A phenylalanine marks this site on an acyl-CoA thioester hydrolase from Flavobacteriales. It lies on a strand whose backbone is available for pairing, near a helix that begins with two glycines.

Target sequence: MGLLLELKIKKTIMTLEEKILKAETRIFKAVFPSTTNHYDTLFGGTALYHMDEVAFIAATRFSRQKMVTVSSDKIDFKKPIPAGTIIELVGSVTHVGNTSLKVKVEIFIEQMYSDNREKAITGEFTFVAIDDDKQPVSIIKD

Starting binder, a minibinder of 67 residues: GLTRLQYAVMLVDKEFSNPEDTATVRSKITPAGDLYELRVKIIVTDKDGNKKVYKFKFLLSWPQILN

Here is the predicted structure of the unmutated complex.
């Protein structure tokens, strides 16, 4: 009896963890001069657009529900992103609430001709799941 | 399309284009009658640790901050 309950609990925890891992989204982009400012660095607004896209994809892949962004928090532009680099955006589900979830997005700069990789931007996006009448609904966890 | 949050970030970006500056952006949507209010706060920190704060307020017909 106790072993079967423990196995059932483990399966439920592993399923949620598996959904979180499966929802993780990685996108690579080359930074071309057409997307940079007069200092040859990526526009902050362009970076933000990419971050919301990655976050939205991660939120959707986790829930398979209609998701809307309701807030962004602590989007830290710590390092400029030069033209002629590669960026990797990583979106990870970090919190699953009743009707909301949070996605952490990180942007890493990767040099084209070395293995150097450094974090440039981080942020957190909060999404709410909605129905066809745009009302909040419970997030599907299983 | 360029959203209000992207617009706010772009305005600050143009004002302080020193590549050594860092910035933190916070935004939140709250109901405002039949509309939604988007508040944006941007804090720019220079290499010496000096901070400038920019605040924006927008009215939206829909609560999504990026679309």
């Amino acid at each position: 009896m106790g072993l079967l309950l423990e196995l059932k609990i483990k399966k439920t925890i592993m399923t949620l963890e598996e959904k979180i891992l499966k929802a993780e989204t990685r996108i690579f982009k080359a930074v071309f001069p057409s997307t940079t400012n007069h200092y040859d660095t990526l526009f902050g607004g362009t970076a933000l657009y990419h971050m919301d896209e990655v976050a939205f994809i991660a939120a959707t892949r986790f829930s398979r529900q209609k998701m809307v962004t309701v807030s962004s928090d602590k989007i830290d532009f710590k390092k400029p992103i030069p033209a002629g680099t590669i960026i990797e955006l990583v979106g990870s589900v970090t919190h699953v609430g009743n009707t909301s979830l949070k996605v952490k997005v990180e942007i890493f700069i990767e040099q084209m001709y070395s293995d150097n990789r450094e974090k440039a931007i981080t942020g957190e996006f909060t999404f709410v799941a909605i129905d066809d009448d745009k009302q909040p609904v419970s997030i599907i966890k299983d | 399309g360029l959203t209000r949050l992207q617009y706010a970030v772009m305005l600050v970006d143009k004002e302080f284009s020193n590549p050594e500056d860092t910035a933190t952006v916070r935004s939140k949507i709250t109901p405002a009658g039949d509309l939604y209010e988007l508040r944006v706060k941007i804090i720019v920190t220079d290499k010496d640790g000096n901070k400038k704060v920019y605040k924006f307020k927008f009215l939206l017909s829909w609560p999504q901050i990026l679309n």

The binder's first strand paired with the target backbone from V70 to that phenylalanine, F77. Its first helix lay against target G44, G45 and L48, and its C-terminal loop reached target D52, T69, S71 and K134. All structures and binding outcomes here were computed from models of the complex, not measured. Each round mutated the best design so far and was compared with it.

Round 1 changed T to N at position 22 and V to K at position 25, both in the binder's pairing strand. T22 had rested against target K78, while V25 made a backbone hydrogen bond with target I75 and packed against F77. Predicted affinity fell sharply. No reliable pose emerged, but a charged lysine plausibly suits that hydrophobic spot poorly.

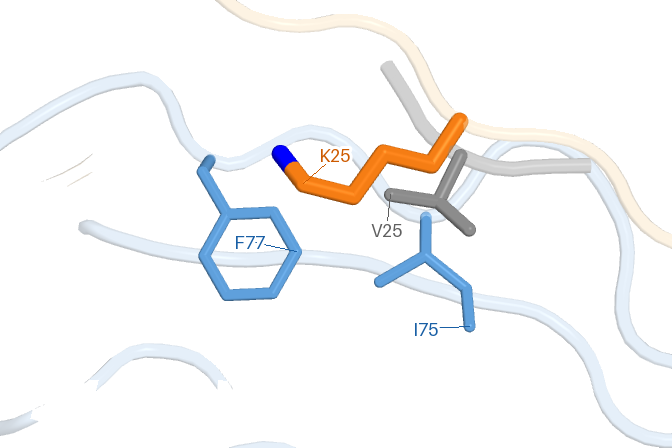
V to K at position 25 near target I75 and F77, overlaid on the earlier pose, with the old side chain gray, the new one orange and target residues blue. These views use one predicted model apiece and draw its polar contacts as dashes; the text goes by what most predictions agree on, which may be fewer bonds.

Round 2 tried R to P at position 26 and I to V at position 65. In the strand, R26 had formed a salt bridge with target D73 while lying against the like-charged K74; in the loop, I65 touched target T69 and S71. The pair was predicted to destabilize the complex, and the binder could not be placed with confidence. Proline lacks an amide hydrogen and may have distorted the strand, though the smaller valine could also have contributed.

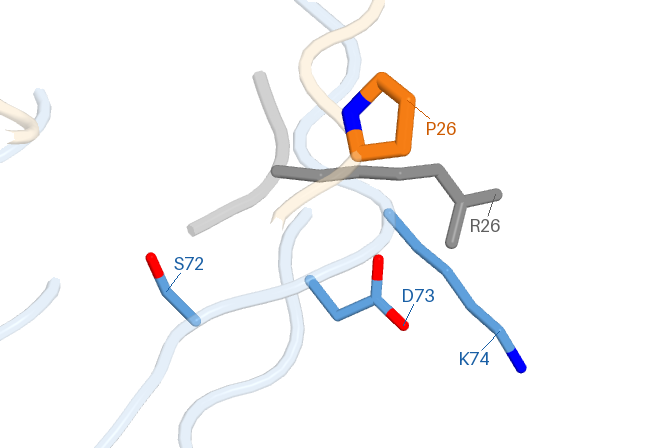
R to P at position 26, with target S72, D73 and K74.

Round 3 combined D to N at position 13, W to F at position 62 and L to F at position 66. The helix residue D13 had hydrogen-bonded to the backbone of target G44, and the loop residues W62 and L66 touched target K134 and D52, respectively. Predicted affinity held steady. N13 traded the hydrogen bond for packing on target F43, F62 still met K134, and F66 added target T69 and F125. Binder I65 also gained a backbone bond to T69, so gains and losses may have canceled.

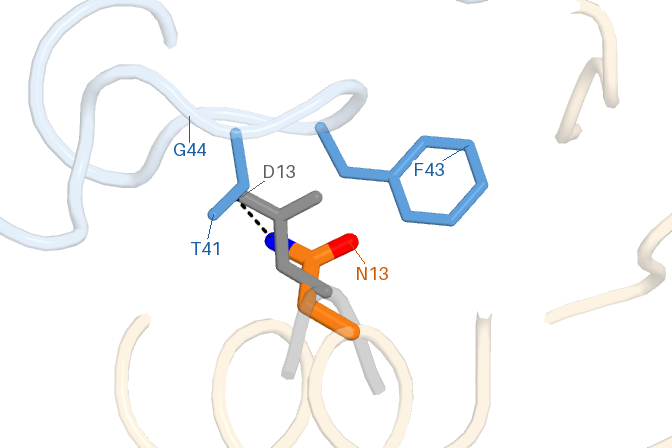
D to N at position 13, with target T41, F43 and G44.

In round 4 the mutations were Q to E at position 6 and R to S at position 26. Q6 had hydrogen-bonded to the backbone of target G45, and R26 held the salt bridge to target D73. The complex was predicted to be about as stable as before. E6 lay against target Y49, and S26 only grazed the target strand. The salt bridge thus seemed dispensable, perhaps because repulsion from target K74 had offset it.

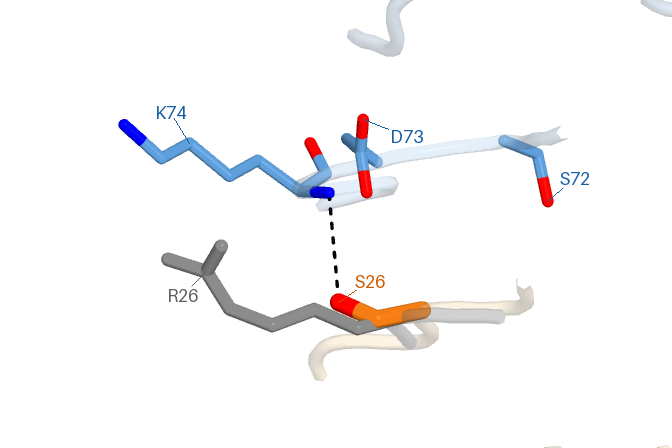
R to S at position 26, with target S72, D73 and K74.

Round 5 took T to L at position 22, beside target K78, and V to Y at position 25, which faced target I75 and F77. Predicted affinity fell, and the model gave no dependable pose. Tyrosine may be too bulky for the space valine filled, although the leucine's share is unknown.

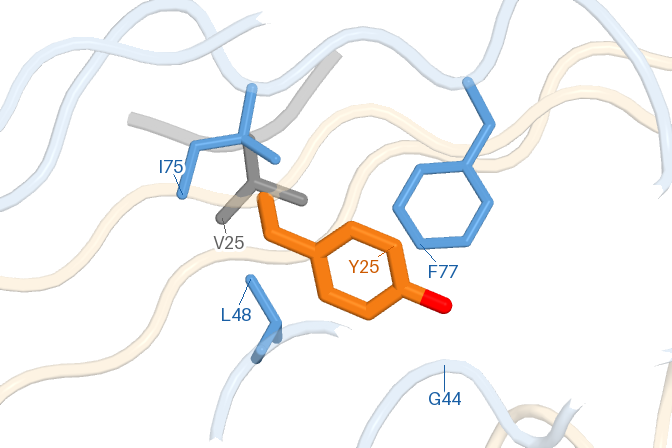
V to Y at position 25, with target G44, L48, I75 and F77.

Round 6 introduced T to A at position 22, V to D at position 25 and L to I at position 66, whose old side chains touched target K78, F77 and D52, respectively. Together they were predicted to destabilize the complex severely. The pose was uncertain, but burying an aspartate against a phenylalanine would probably be costly.

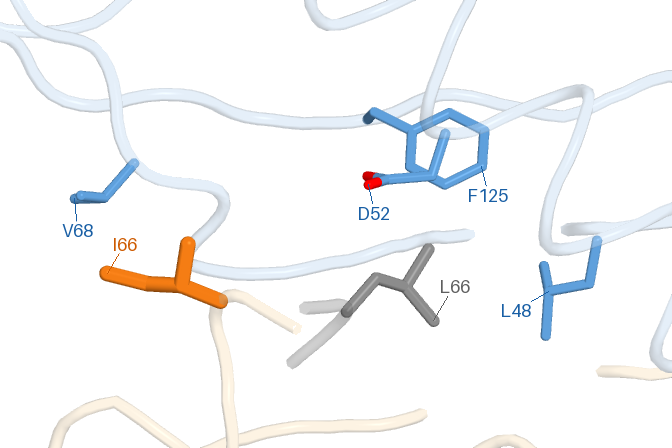
L to I at position 66, overlaid on the earlier pose, with target L48, D52, V68 and F125.

Round 7 paired Q to L at position 6 with S to W at position 17. Q6 had bonded to target G45, and the loop residue S17 sat against target Y39. Predicted affinity dropped steeply, with no trustworthy pose to inspect. Since round 4 had tolerated losing the Q6 bond, crowding by tryptophan is a reasonable suspicion, though leucine was not tested alone.

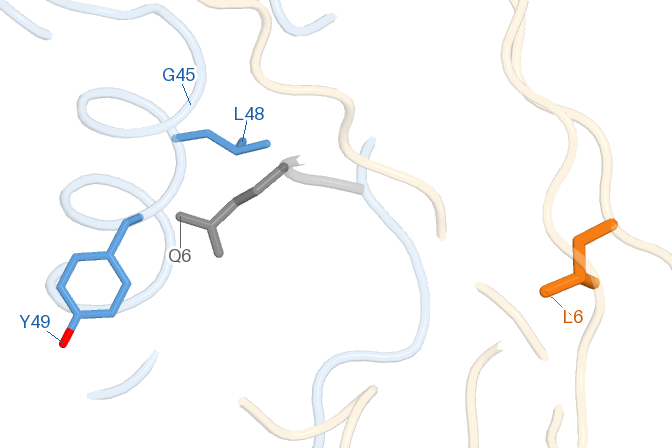
Q to L at position 6, overlaid on the earlier pose, with target G45, L48 and Y49.

Round 8 isolated L to F at position 66, where leucine had packed against target D52. Predicted affinity was essentially unchanged. F66 kept just that contact, and a larger nonpolar group presumably had little to offer an aspartate. The starting binder remained the best design so far.

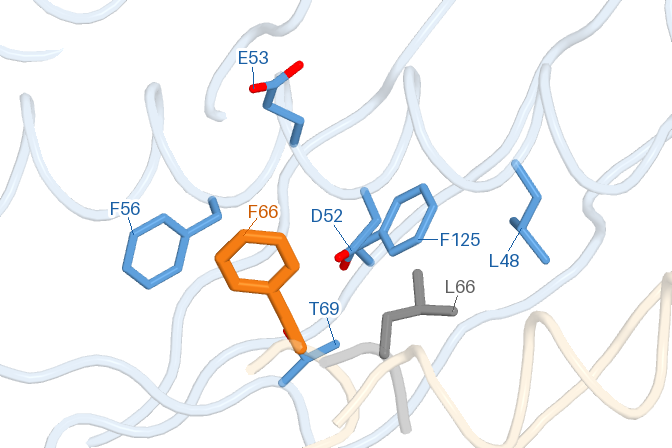
L to F at position 66, with target L48, D52, F56 and their neighbors.

Round 9 made three mutations: D to E at position 13, A to K at position 32 and N to H at position 67. D13 had bonded to the backbone of target G44, while A32 and N67 had no lasting contact with the target. Predicted affinity rose, and all three were carried forward. E13 kept the G44 bond, added one to target N37 and packed against F43; H67 reached target F56, and K32 stayed out of contact. The longer reach at positions 13 and 67 probably helped, but neither was isolated.

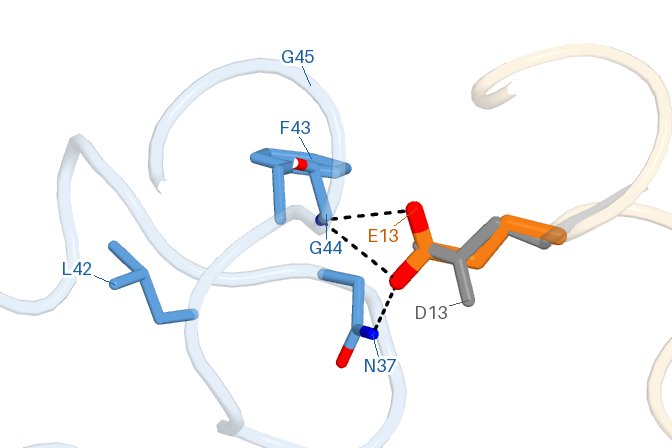
D to E at position 13, with target N37, F43, G44 and their neighbors.

Round 10 changed Q to M at position 64, a loop residue with no consistent target contact. This left predicted affinity where it was, and the mutation was not kept. M64 touched target V68, but a nonpolar contact from a flexible loop may be worth little.

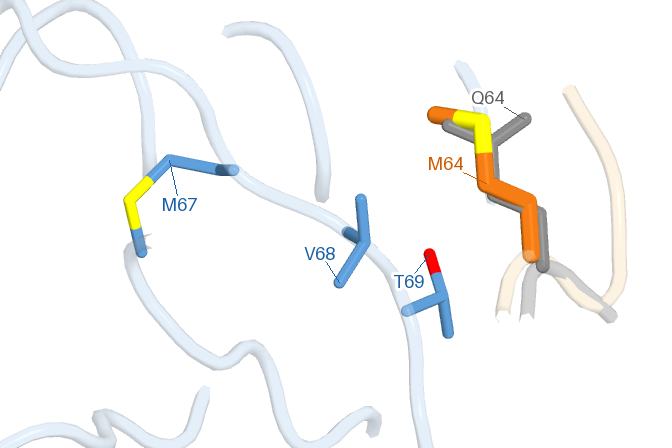
Q to M at position 64, with target M67, V68 and T69.

Round 11 tested H to F at position 67, where histidine lay against target F56. The swap was predicted neither to stabilize nor to destabilize the complex, and H67 stayed. F67 met the same partner, suggesting that either ring could do the job.

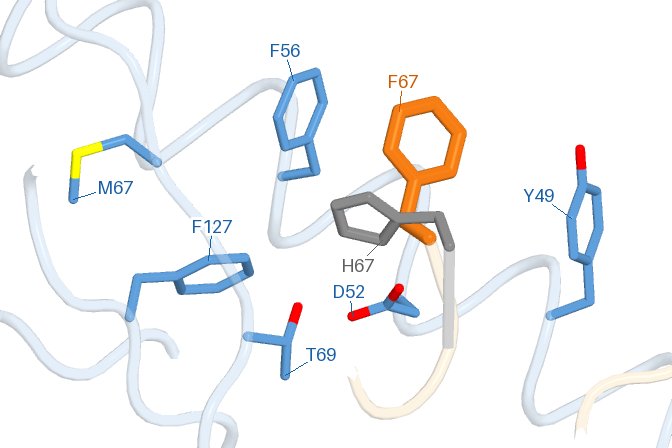
H to F at position 67, with target D52, F56 and their neighbors.

Round 12 brought R to H at position 26 and I to V at position 29. R26 still lay against target D73 and K74, and I29 made a backbone bond with target V70. The pair was predicted to stabilize the complex and became part of the best design so far. H26 packed against K74 and hydrogen-bonded to its backbone, while V29 kept its bond and also packed against V70; binder A23 lost its packing on target F77. Removing the arginine had brought no gain in round 4, so the new contacts are the likelier explanation.

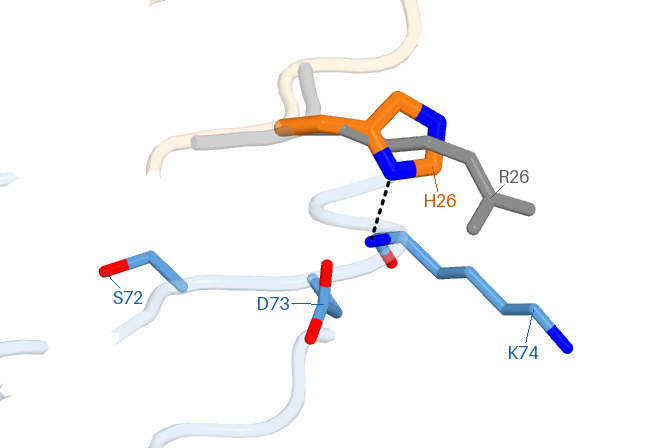
R to H at position 26, with target S72, D73 and K74.

Round 13 tried V to I at position 9 and I to W at position 65. The helix residue V9 packed against target G44 and L48, and I65 by then touched target V68. Predicted affinity declined. I9 kept the same partners, W65 moved onto target T69 and S71, and binder H26 gained a bond to target D73. These contacts do not explain the loss.

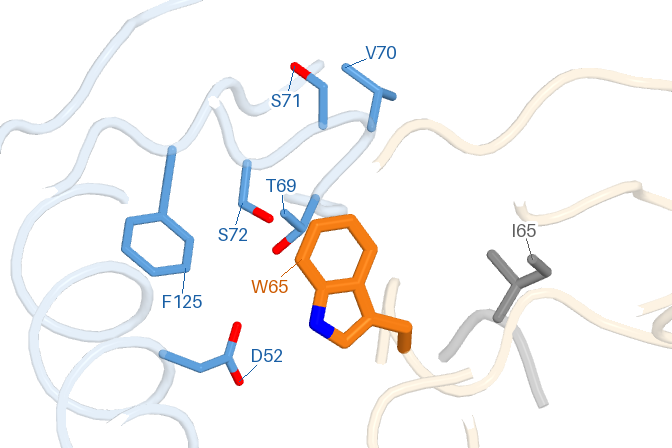
I to W at position 65, with the old binder overlaid on the new pose near target T69, V70 and S71.

Round 14 changed only V to R at position 9, the residue resting on target G44 and L48. Predicted affinity rose sharply, and the mutation was kept. R9 lay over target G45 and hydrogen-bonded to T46. Nearby, binder R4 gained a salt bridge with target D52 and packing on T69, and binder L5 met target Y49, while Q6 and E13 lost their bonds to target G45 and N37. Arginine can span a glycine surface and still offer a polar tip, and the gain probably reflected both this and a resettling of the helix.

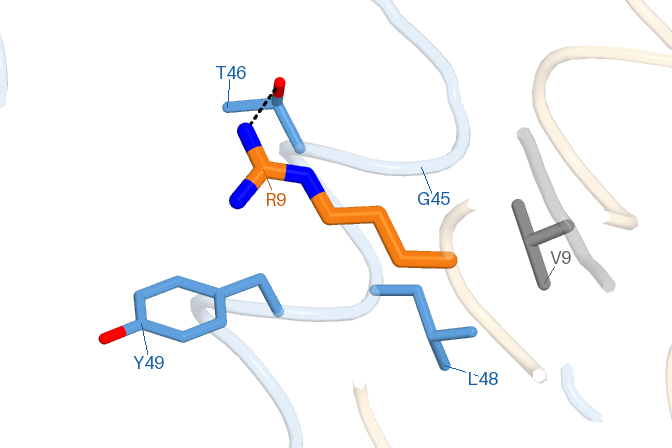
V to R at position 9, with the old binder overlaid on the new pose near target G45, T46, L48 and Y49.

Round 15 combined F to R at position 16 with A to I at position 23. Both old residues packed against target F77, and A23 also paired with its backbone. The mutations were predicted to destabilize the complex greatly. I23 preserved both interactions, but R16 made no stable contact, and binder R4 lost its salt bridge to target D52. Removing an aromatic partner from F77 was a likely cause, though isoleucine's bulk may also have mattered.

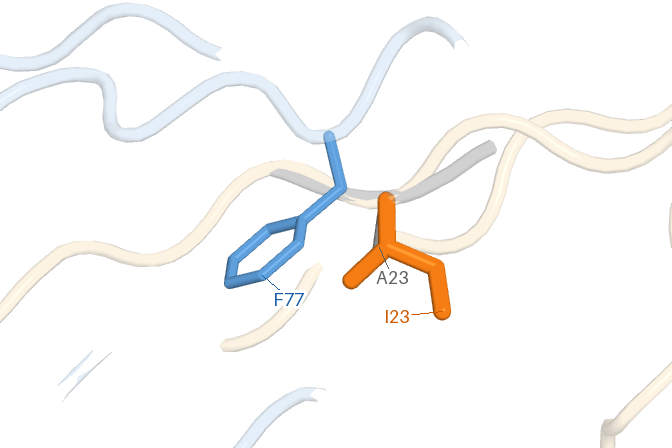
A to I at position 23, with target F77.

Round 16 made A to S at position 8, R to M at position 9 and F to H at position 16. A8 had only brushed target L48, R9 bonded to target T46, and F16 lay against target F77. Predicted affinity fell a long way. The pose shifted, S8 and H16 made no lasting contacts, and the binder's R4 salt bridge disappeared. M9 packed against target G44, G45, L48 and F77, which apparently could not make up for the lost polar bonds and aromatic contact.

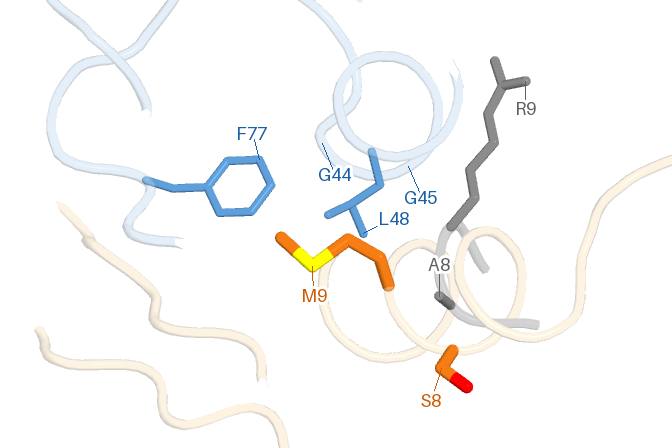
R to M at position 9 and A to S at position 8, with the old binder overlaid on the new pose near target G44, G45, L48 and F77.

Round 17 tested R to Y at position 4, E to A at position 13 and H to N at position 26. R4 formed the salt bridge with target D52, E13 packed against target F43 and G45, and H26 bonded to the backbone of target K74. A large fall in predicted affinity followed. No convincing pose was found, and with three contact residues altered at once, the loss could not be assigned to any one.

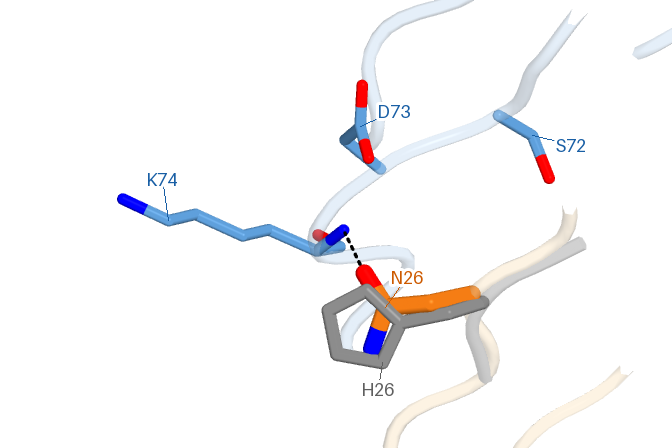
H to N at position 26, with target S72, D73 and K74.

The best design overall came from round 14, carrying R9, E13, H26, V29, K32 and H67. Its predicted affinity was far above that of the starting binder, and its interface was modelled with confidence.

Final sequence: GLTRLQYARMLVEKEFSNPEDTATVHSKVTPKGDLYELRVKIIVTDKDGNKKVYKFKFLLSWPQILH

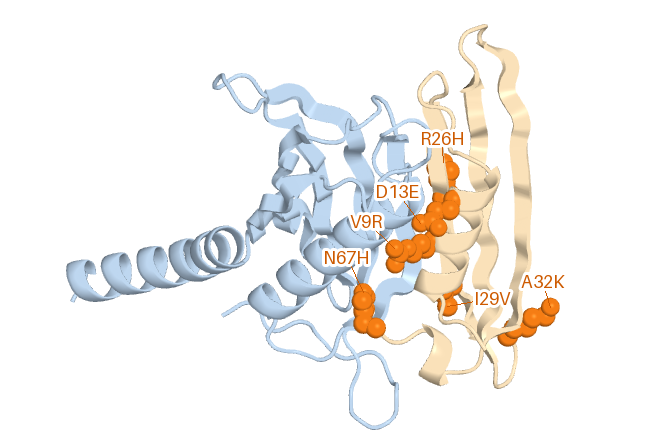
The whole final complex, with the target pale blue, the binder pale orange and side chains that differ from the start as orange spheres.

The predictions favor a binder that pairs its strand with target V70 through F77 and surrounds F77 with nonpolar side chains: an aromatic ring at position 16, alanine at 23 and a compact valine at 25. Along that strand, they favor histidine at 26 against target K74 and valine at 29 against target V70, a gain seen only as a pair.

On the helix, the clearest preference is arginine at position 9, reaching across target G45 to T46, accompanied by arginine at 4 against target D52. Glutamate at 13 near target F43 and a ring at 67 against target F56 also suit the models, whereas larger nonpolar side chains at 64 or 66 brought no predicted benefit. The predictions argue against charged or bulky residues at 25, proline in the pairing strand, polar replacements at 16 and tryptophan at 17 or 65, although each of these was tested only alongside other mutations.